# Design review: a minibinder against Frankliniella Protein C10

The target was Protein C10 from Frankliniella.

Target sequence: MTEGNIFSRETARAALNCILKAIDQSENASKIKEARDNAGNDMIKRMQFVFPIVMMLQMDVIKEYGFSEGRHGIIQFGQLVRALEREDAEIALLHSKVRSHFLPDIPSSSGASL

Starting binder: DEELSDDEILAFMFFLEFISNVKDKVRGKSPAAREAGRRYIERQYRSLSPDMRKALRRFIERLEKSDPELAREYSSFFRFVRRN

Backbone model:
Amino acid sequence: MTEGNIFSRETARAALNCILKAIDQSENASKIKEARDNAGNDMIKRMQFVFPIVMMLQMDVIKEYGFSEGRHGIIQFGQLVRALEREDAEIALLHSKVRSHFLPDIPSSSGASL
Amino acid sequence: DEELSDDEILAFMFFLEFISNVKDKVRGKSPAAREAGRRYIERQYRSLSPDMRKALRRFIERLEKSDPELAREYSSFFRFVRRN
């Protein structure tokens, strides 16, 4: 019964690190930076123009870790990461780093630090 | 009844990530900071197109049936959506 171990903390950490490495490759980083520059801190533009690029990289990476291709795999991966980050601080940190590439910065200068 | 497109599902996955991030940032902060976070989320929801807001309501209904534990994590926001 090794099916459960394919979706382990080790797998989640490895996949998240691989996603971050893929984001940092020069071609990918340039595309993401351009999209982020164009979107600014606008949530709708991040959703439309930045998130799909990061999503595509995630889909490509997680295929190497036994997840389904496409949307189904991303949902499975997301569920695993969300479950594990509550008990694993490194996974929470890595997940936060991936999120920072597409989510807008929360305005702290609007009077209250969020 | 109506199917959600792949683009709509991705947009809602993004929006859930967005809500989760705001809630994480205000956890343990003052009541004023938590209220500011809630209002920020509500403003972003109001900036969605009418078609997107209608699709989001369908997504919420499906999520509440298929994954009630996940839906419960967003119950406050889902209640707001139903009212607006």

Every structure and binding outcome here came from prediction, and nothing was measured.

## The charged edge and the center of helix 1

The first mutant, Glu73→Asp in the binder's helix 4, left predicted binding essentially unchanged from the starting design, which remained the reference. Glu73 had formed a salt bridge with the target's Arg82. The shorter aspartate paired with target Arg86 instead, while binder Glu17 picked up Arg82, so the charges apparently just changed partners.

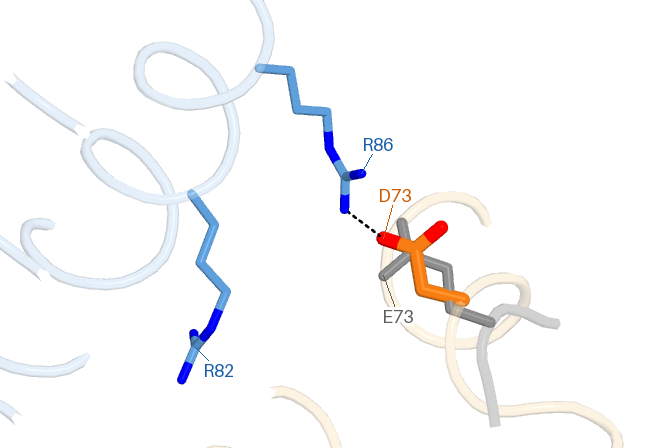
Glu73→Asp beside target Arg82 and Arg86, with the old side chain gray, the new one orange and target residues blue. Only one of the repeated predictions is pictured each time, with dashes for its possible hydrogen bonds; the text follows the consensus of the predictions, so the two can differ.

Glu17→His, in helix 1, also made no real difference to predicted affinity and was not kept. A salt bridge to the target's Arg99 became a hydrogen bond, and the ring settled against target Phe51 and Phe102. The aromatic contact may have offset the lost charge pair.

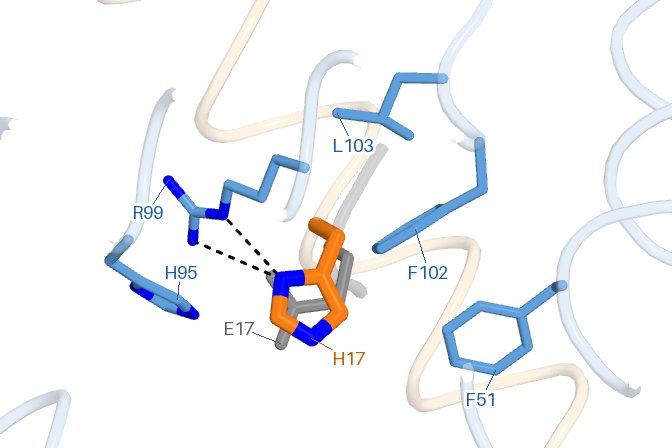
Glu17→His among target Phe51, His95, Arg99, Phe102 and Leu103.

With Ile9→Met and Phe14→Leu in helix 1 and Gln44→Thr in helix 2, predicted affinity was lower, and the reference stood. Phe14 had nestled among the target's Met43, Arg46, Met47, Phe51, Phe102 and Leu103, but leucine reached only Met47, Phe51 and Phe102. Met9 left target Arg71 and merely grazed Ile75, while Thr44 kept the contact with target Met43. An underfilled pocket was a plausible cause, though no substitution was tested alone.

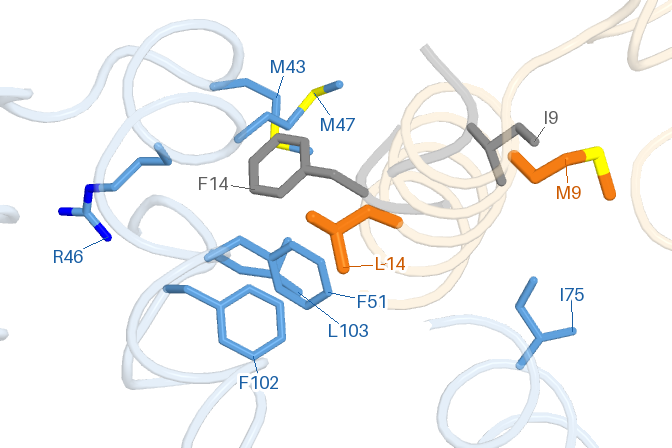
Phe14→Leu and Ile9→Met with target Met43, Arg46, Met47, Phe51, Ile75, Phe102 and Leu103.

## The target's tail and the Met43 patch

Lys29→Arg, in the loop after helix 1, together with Ala33→Asp and Ala36→Leu in helix 2, came out level in the prediction and was set aside. Arg29 gained contact with Leu114 at the target's C-terminus, Asp33 lost alanine's faint touch on it, and position 36 stayed clear of the target. This peripheral reshuffling seemed to matter little.

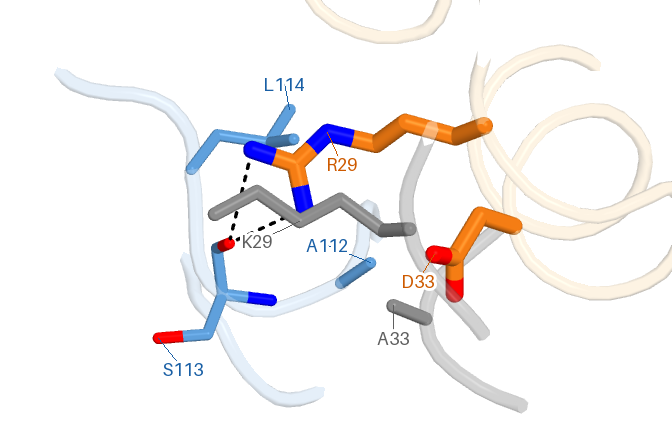
Lys29→Arg and Ala33→Asp near target Ala112, Ser113 and Leu114.

The next mutant combined Phe14→Leu and Phe18→Arg in helix 1 with Gln44→Glu in helix 2. It fell far behind in the prediction and was dropped. The binder could not be placed reliably, so its new contacts were unknown. All three original residues had touched the target's Met43, with Phe18 also against Pro104. Removing aromatic rings and adding charges around this nonpolar patch probably undermined it.

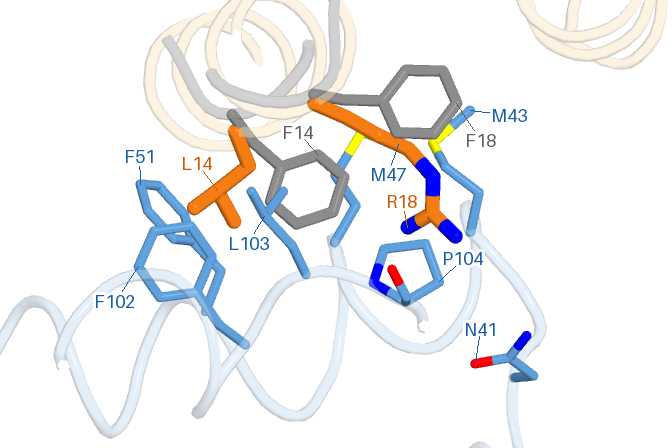
Phe14→Leu and Phe18→Arg, overlaid on the earlier design's pose, near target Met43, Met47, Phe51, Phe102 and Pro104.

Ala11→Thr, Phe15→Leu and Glu17→Ala, all in helix 1, improved the modelled interface, and this mutant became the reference. Thr11 still lay against the target's Met47, and Leu15 against Met43. Ala17 gave up the salt bridge to target Arg99, as did binder Asp24, while binder Asp7 gained contact with target Arg71. These contacts did not explain the gain, but they suggested that the Arg99 salt bridges were dispensable.

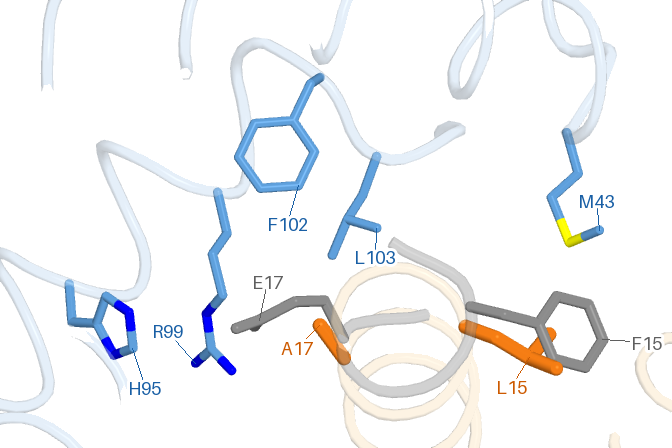
Glu17→Ala and Phe15→Leu with target Met43, His95, Arg99, Phe102 and Leu103.

Predicted affinity was much lower with Leu48→Lys, in the loop after helix 2, so leucine stayed. It had rested on the target's Ile44, whereas lysine only skimmed Met43, Ile44 and Met47. Binder Leu15 also lost its contact with Met43. As the sole substitution, lysine accounted for the drop, probably because a charged, flexible side chain covered this greasy surface poorly.

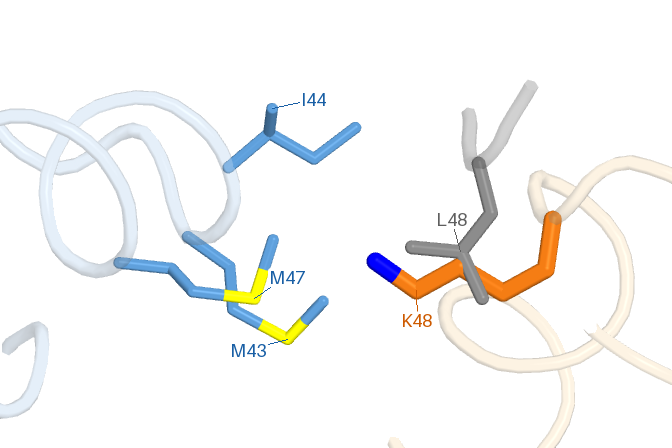
Leu48→Lys beside target Met43, Ile44 and Met47.

## Along helix 1 and its neighbors

Leu10→Phe and Asn21→His in helix 1, with Ser76→Val in helix 5, left predicted binding about where it was and were not retained. Phe10 kept the target's Met55 and Arg71 but lost Ile74 and Ile75. His21 kept target Leu103, added Ile106 and hydrogen-bonded to the Pro104 backbone. Position 76 stayed off the interface. Gains and losses may have cancelled.

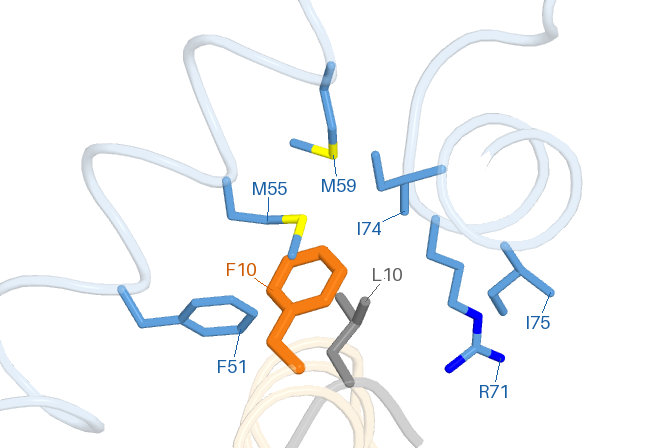
Leu10→Phe among target Phe51, Met55, Met59, Arg71, Ile74 and Ile75.

For Met13→Gln in helix 1, Ala36→Pro in helix 2 and Glu73→Asp in helix 4, the modelled interface deteriorated sharply, leaving the reference in place. Gln13 exchanged nonpolar contact with the target's Ile75 for a hydrogen bond to its backbone. Pro36 left target Leu114 and only brushed Ser109, while Asp73 preserved the salt bridge to target Arg86. Since Asp73 had been neutral earlier, the likelier causes were polarity at position 13 or proline straining the helix.

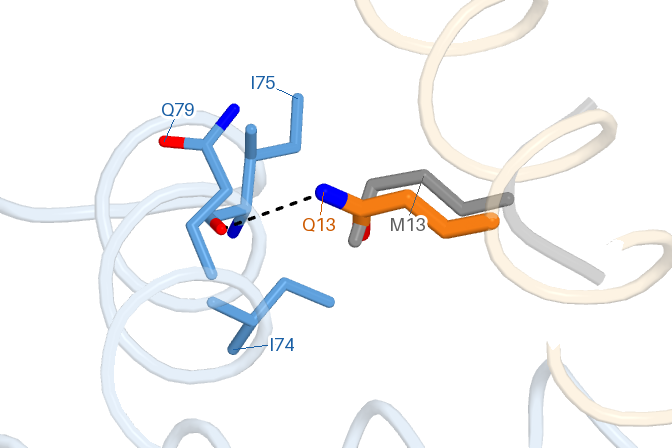
Met13→Gln near target Ile74, Ile75 and Gln79.

A mutant carrying Leu10→Phe and Ala17→Asn in helix 1 and Tyr40→Trp in helix 2 had greatly reduced predicted binding and was discarded. The binder sat differently, with Phe10 moving from the target's Arg71, Ile74 and Ile75 toward Phe51, Pro52, Met56 and Met59. Asn17 lay against target Arg99 and Phe102, and Trp40 traded target Pro107 for Ile106 and Leu114. Phe10 had appeared in a neutral mutant, so its companions or the combination were more likely responsible.

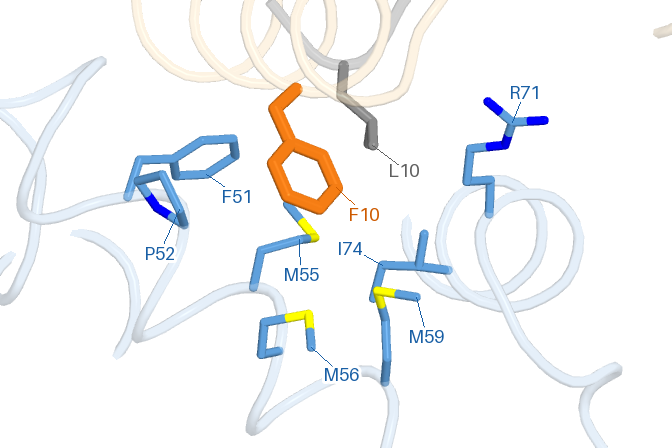
Leu10→Phe with target Phe51, Pro52, Met55, Met56, Met59, Arg71 and Ile74.

Asp7→Phe, Phe14→Val and Asn21→Arg, all in helix 1, came out well behind the reference in the prediction and went no further. Phe7 lost aspartate's salt bridge to the target's Arg71 and found no other partner. Val14, like leucine before it, no longer reached target Met43, Arg46 or Leu103. Arg21 made the same contacts as the tolerated His21, which pointed toward the other substitutions, particularly the shrunken side chain at 14.

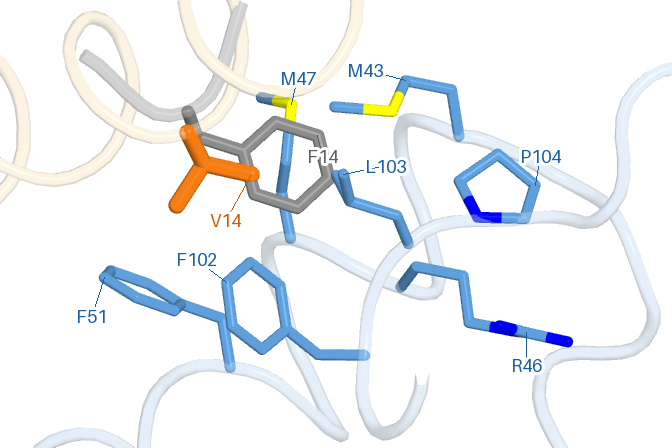
Phe14→Val among target Met43, Arg46, Met47, Phe51, Phe102, Leu103 and Pro104.

Predicted binding was reduced by Met13→Phe, Phe18→Leu and Val22→Met, again in helix 1, and none was kept. Phe13 added the target's Phe51 to its Ile75 contact, and Met22 added target Ala112 to Ile106. Leu18, however, exchanged target Met43 for Leu103, and the binder moved, pulling its Asp6 and Asp7 off target Arg71. The added contacts apparently did not compensate.

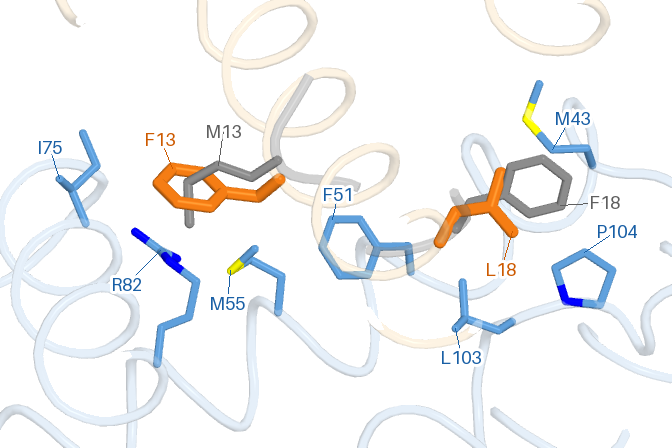
Met13→Phe and Phe18→Leu with target Met43, Phe51, Met55, Ile75, Leu103 and Pro104.

Combining Phe14→Trp and Phe18→Ile in helix 1 with Leu48→Val in the loop after helix 2 gave far lower predicted affinity, so the reference held. Trp14 touched the same target residues as phenylalanine, but the binder was displaced. Ile18 lost the target's Pro104, and Val48 no longer reached target Ile44. Crowding at 14 or lost coverage at 18 and 48 could each have contributed.

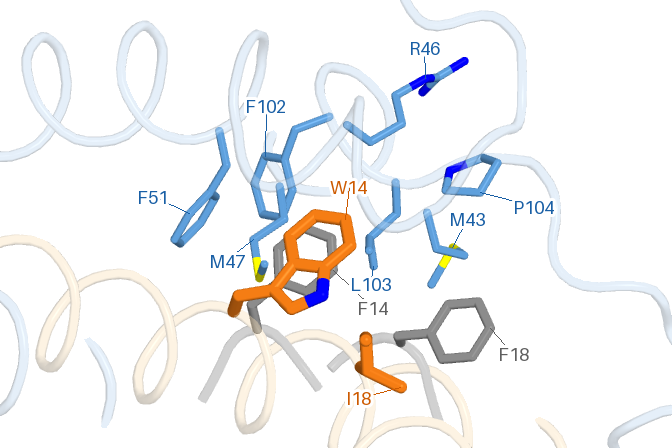
Phe14→Trp and Phe18→Ile among target Met43, Arg46, Met47, Phe51, Phe102, Leu103 and Pro104.

## The rim of the interface

Asp6→Val, at the start of helix 1, had no appreciable effect on predicted binding and was not adopted. Valine lost contact with the target's Arg71, as did binder Asp7. Binder Glu3, Ile9 and the Leu4 backbone engaged that arginine instead, suggesting that the binder's N-terminal residues could stand in for one another.

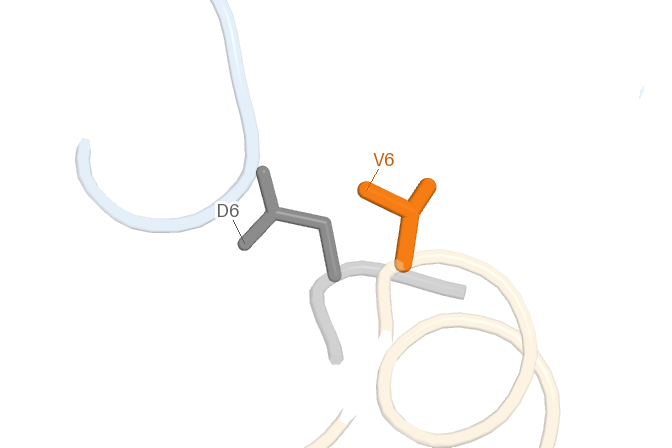
Asp6→Val, with the old binder overlaid on the new pose and no target residue near enough to be drawn.

Thr11→Gly in helix 1, Ser47→Arg in helix 2 and Asp67→Asn in the loop before helix 4 came out ahead in the prediction and formed the new reference. Serine had hardly reached the target's Ile44, whereas Arg47 lay against it and formed a salt bridge with target Asp42. Gly11 lost most of its contact with target Met47, and Asn67 lightly touched target Gln79. Arginine's long stem and charged tip suited its neighbors, making it a likely but unconfirmed source of the gain.

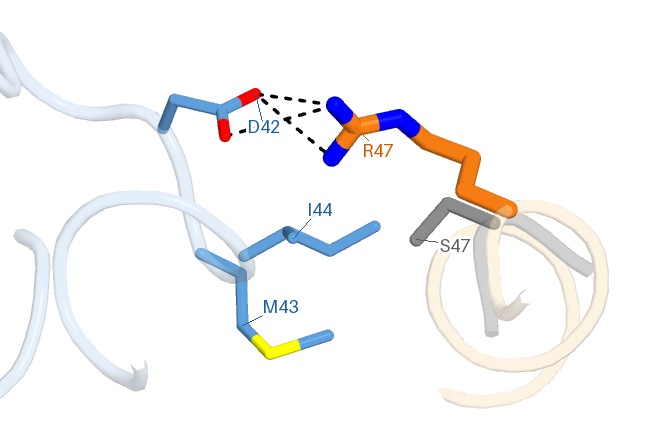
Ser47→Arg beside target Asp42, Met43 and Ile44.

Predicted affinity held steady with Ser20→Asp in helix 1, and serine was retained. Aspartate turned faint contacts with the target's Arg82 and Arg99 into salt bridges. Their benefit may have been offset by the cost of stripping water from the charges.

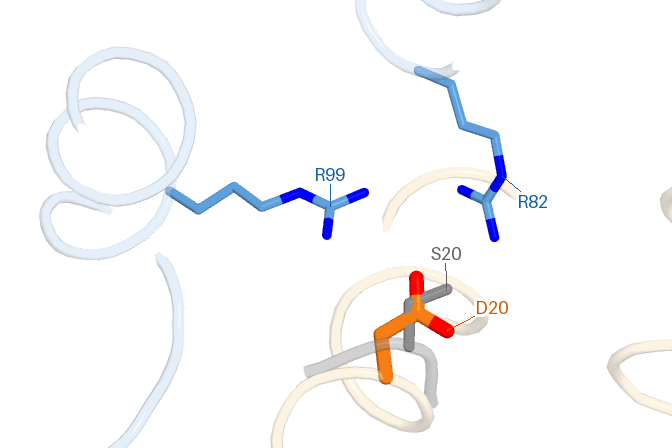
Ser20→Asp with target Arg82 and Arg99.

The modelled interface deteriorated markedly with Ala36→Val and Tyr40→Arg in helix 2 and Tyr74→Asn in the loop after helix 4, and all were rejected. Tyr40 had rested against the target's Pro107 and Ser110, but arginine only grazed Ile106 and Pro107. Val36 moved its light contact from target Ser110 and Gly111 to Leu114, and Asn74 lost a slight touch on target Arg82. Losing the ring against proline was a plausible cause, consistent with the Trp40 mutant, which had also lost that contact.

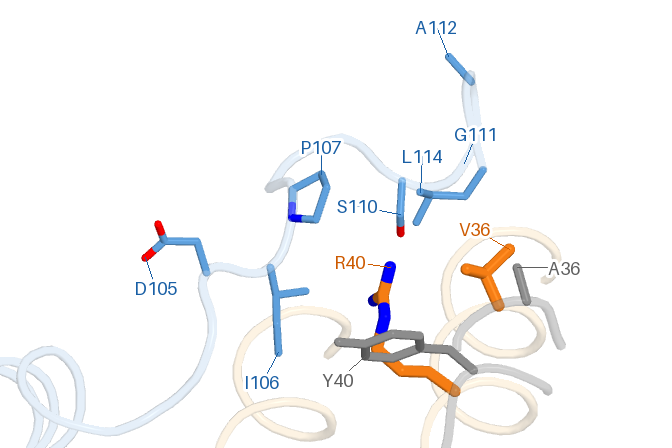
Tyr40→Arg and Ala36→Val near target Ile106, Pro107, Ser110, Gly111 and Leu114.

## The first turns and middle of helix 1

Predicted affinity was higher with Ile9→Phe in helix 1, which became the reference. Isoleucine had contacted the target's Arg71, and the ring extended this to Ile74 and Ile75. The backbones of binder Leu4 and Ser5 also gained hydrogen bonds to Arg71. The gain belonged to this single substitution, probably because a broad, rigid ring covered the patch better than isoleucine or the earlier methionine.

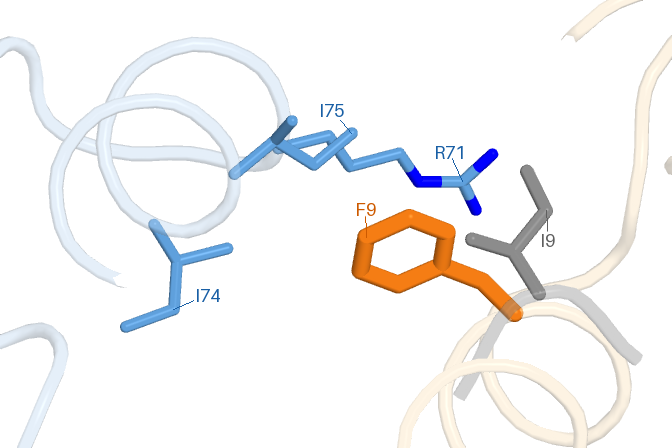
Ile9→Phe against target Arg71, Ile74 and Ile75.

Leu10→Ala, Gly11→Ala and Ala17→His, all in helix 1, improved predicted binding and were carried forward. Ala10 largely withdrew from the target's Phe51, Pro52 and Met55, while binder Phe9 and Met13 moved onto Met55. Ala11 restored contact with target Met47, and alanine generally favors a helix more than glycine does. His17 kept target Phe102, added Phe51 and hydrogen-bonded to Arg99. Histidine had been neutral when it replaced glutamate, so it could not be given the credit alone.

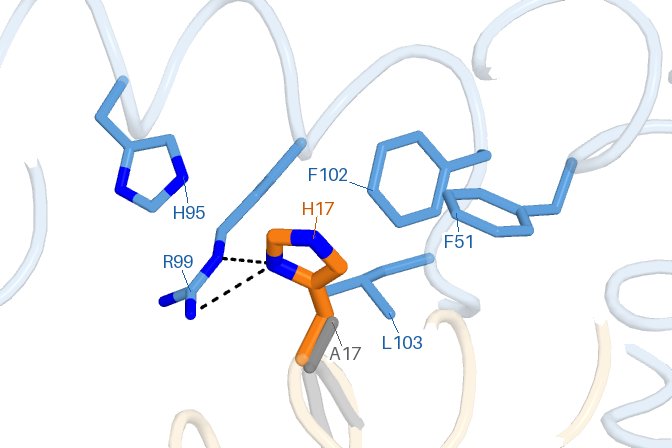
Ala17→His among target Phe51, His95, Arg99, Phe102 and Leu103.

## The complete interface

That last mutant was the best design overall, far ahead of the start in the prediction and with a confidently modelled interface. It carried Ile9→Phe, Leu10→Ala, Phe15→Leu, Glu17→His, Ser47→Arg and Asp67→Asn, with position 11 back at alanine.

Final binder: DEELSDDEFAAFMFLLHFISNVKDKVRGKSPAAREAGRRYIERQYRRLSPDMRKALRRFIERLEKSNPELAREYSSFFRFVRRN

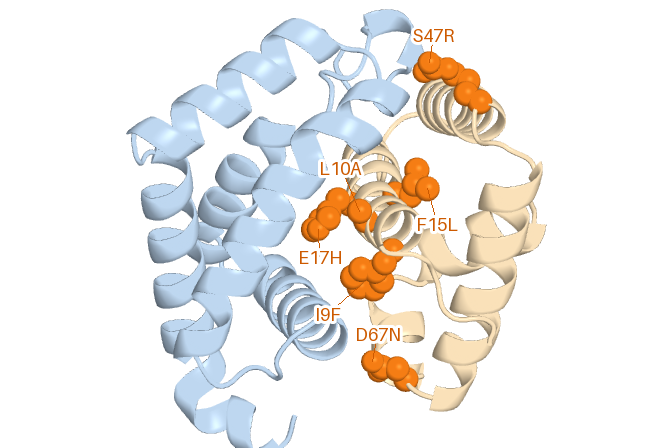
The final complex, with the target pale blue, the binder pale orange and side chains that differ from the start as orange spheres.

The predictions favored a largely nonpolar face on binder helix 1, centered on Phe14 in the pocket lined by the target's Met43, Met47, Phe51, Phe102 and Leu103. Binder Phe18 covered target Met43 and Pro104, Met13 lay on target Phe51, Met55 and Ile74, and Tyr40 of helix 2 met target Pro107. Every mutant that altered one of these binder residues fell behind, though always with other substitutions present. Single substitutions gave firmer support for an aromatic ring at binder position 9, over target Arg71, Ile74 and Ile75, and for leucine at 48, beside target Ile44 and Met47.

Around this core, the favored design had small residues at binder positions 10 and 11, leucine at 15, histidine at 17 and an arginine at 47 reaching target Asp42. Adding or rearranging salt bridges to the target's Arg71, Arg82, Arg86 and Arg99 brought no clear predicted benefit. The predictions argued against resizing binder Phe14, removing the ring at 18, making position 13 polar, putting proline in helix 2 and, above all, bringing charge onto the target's nonpolar patch at Met43, Ile44 and Met47.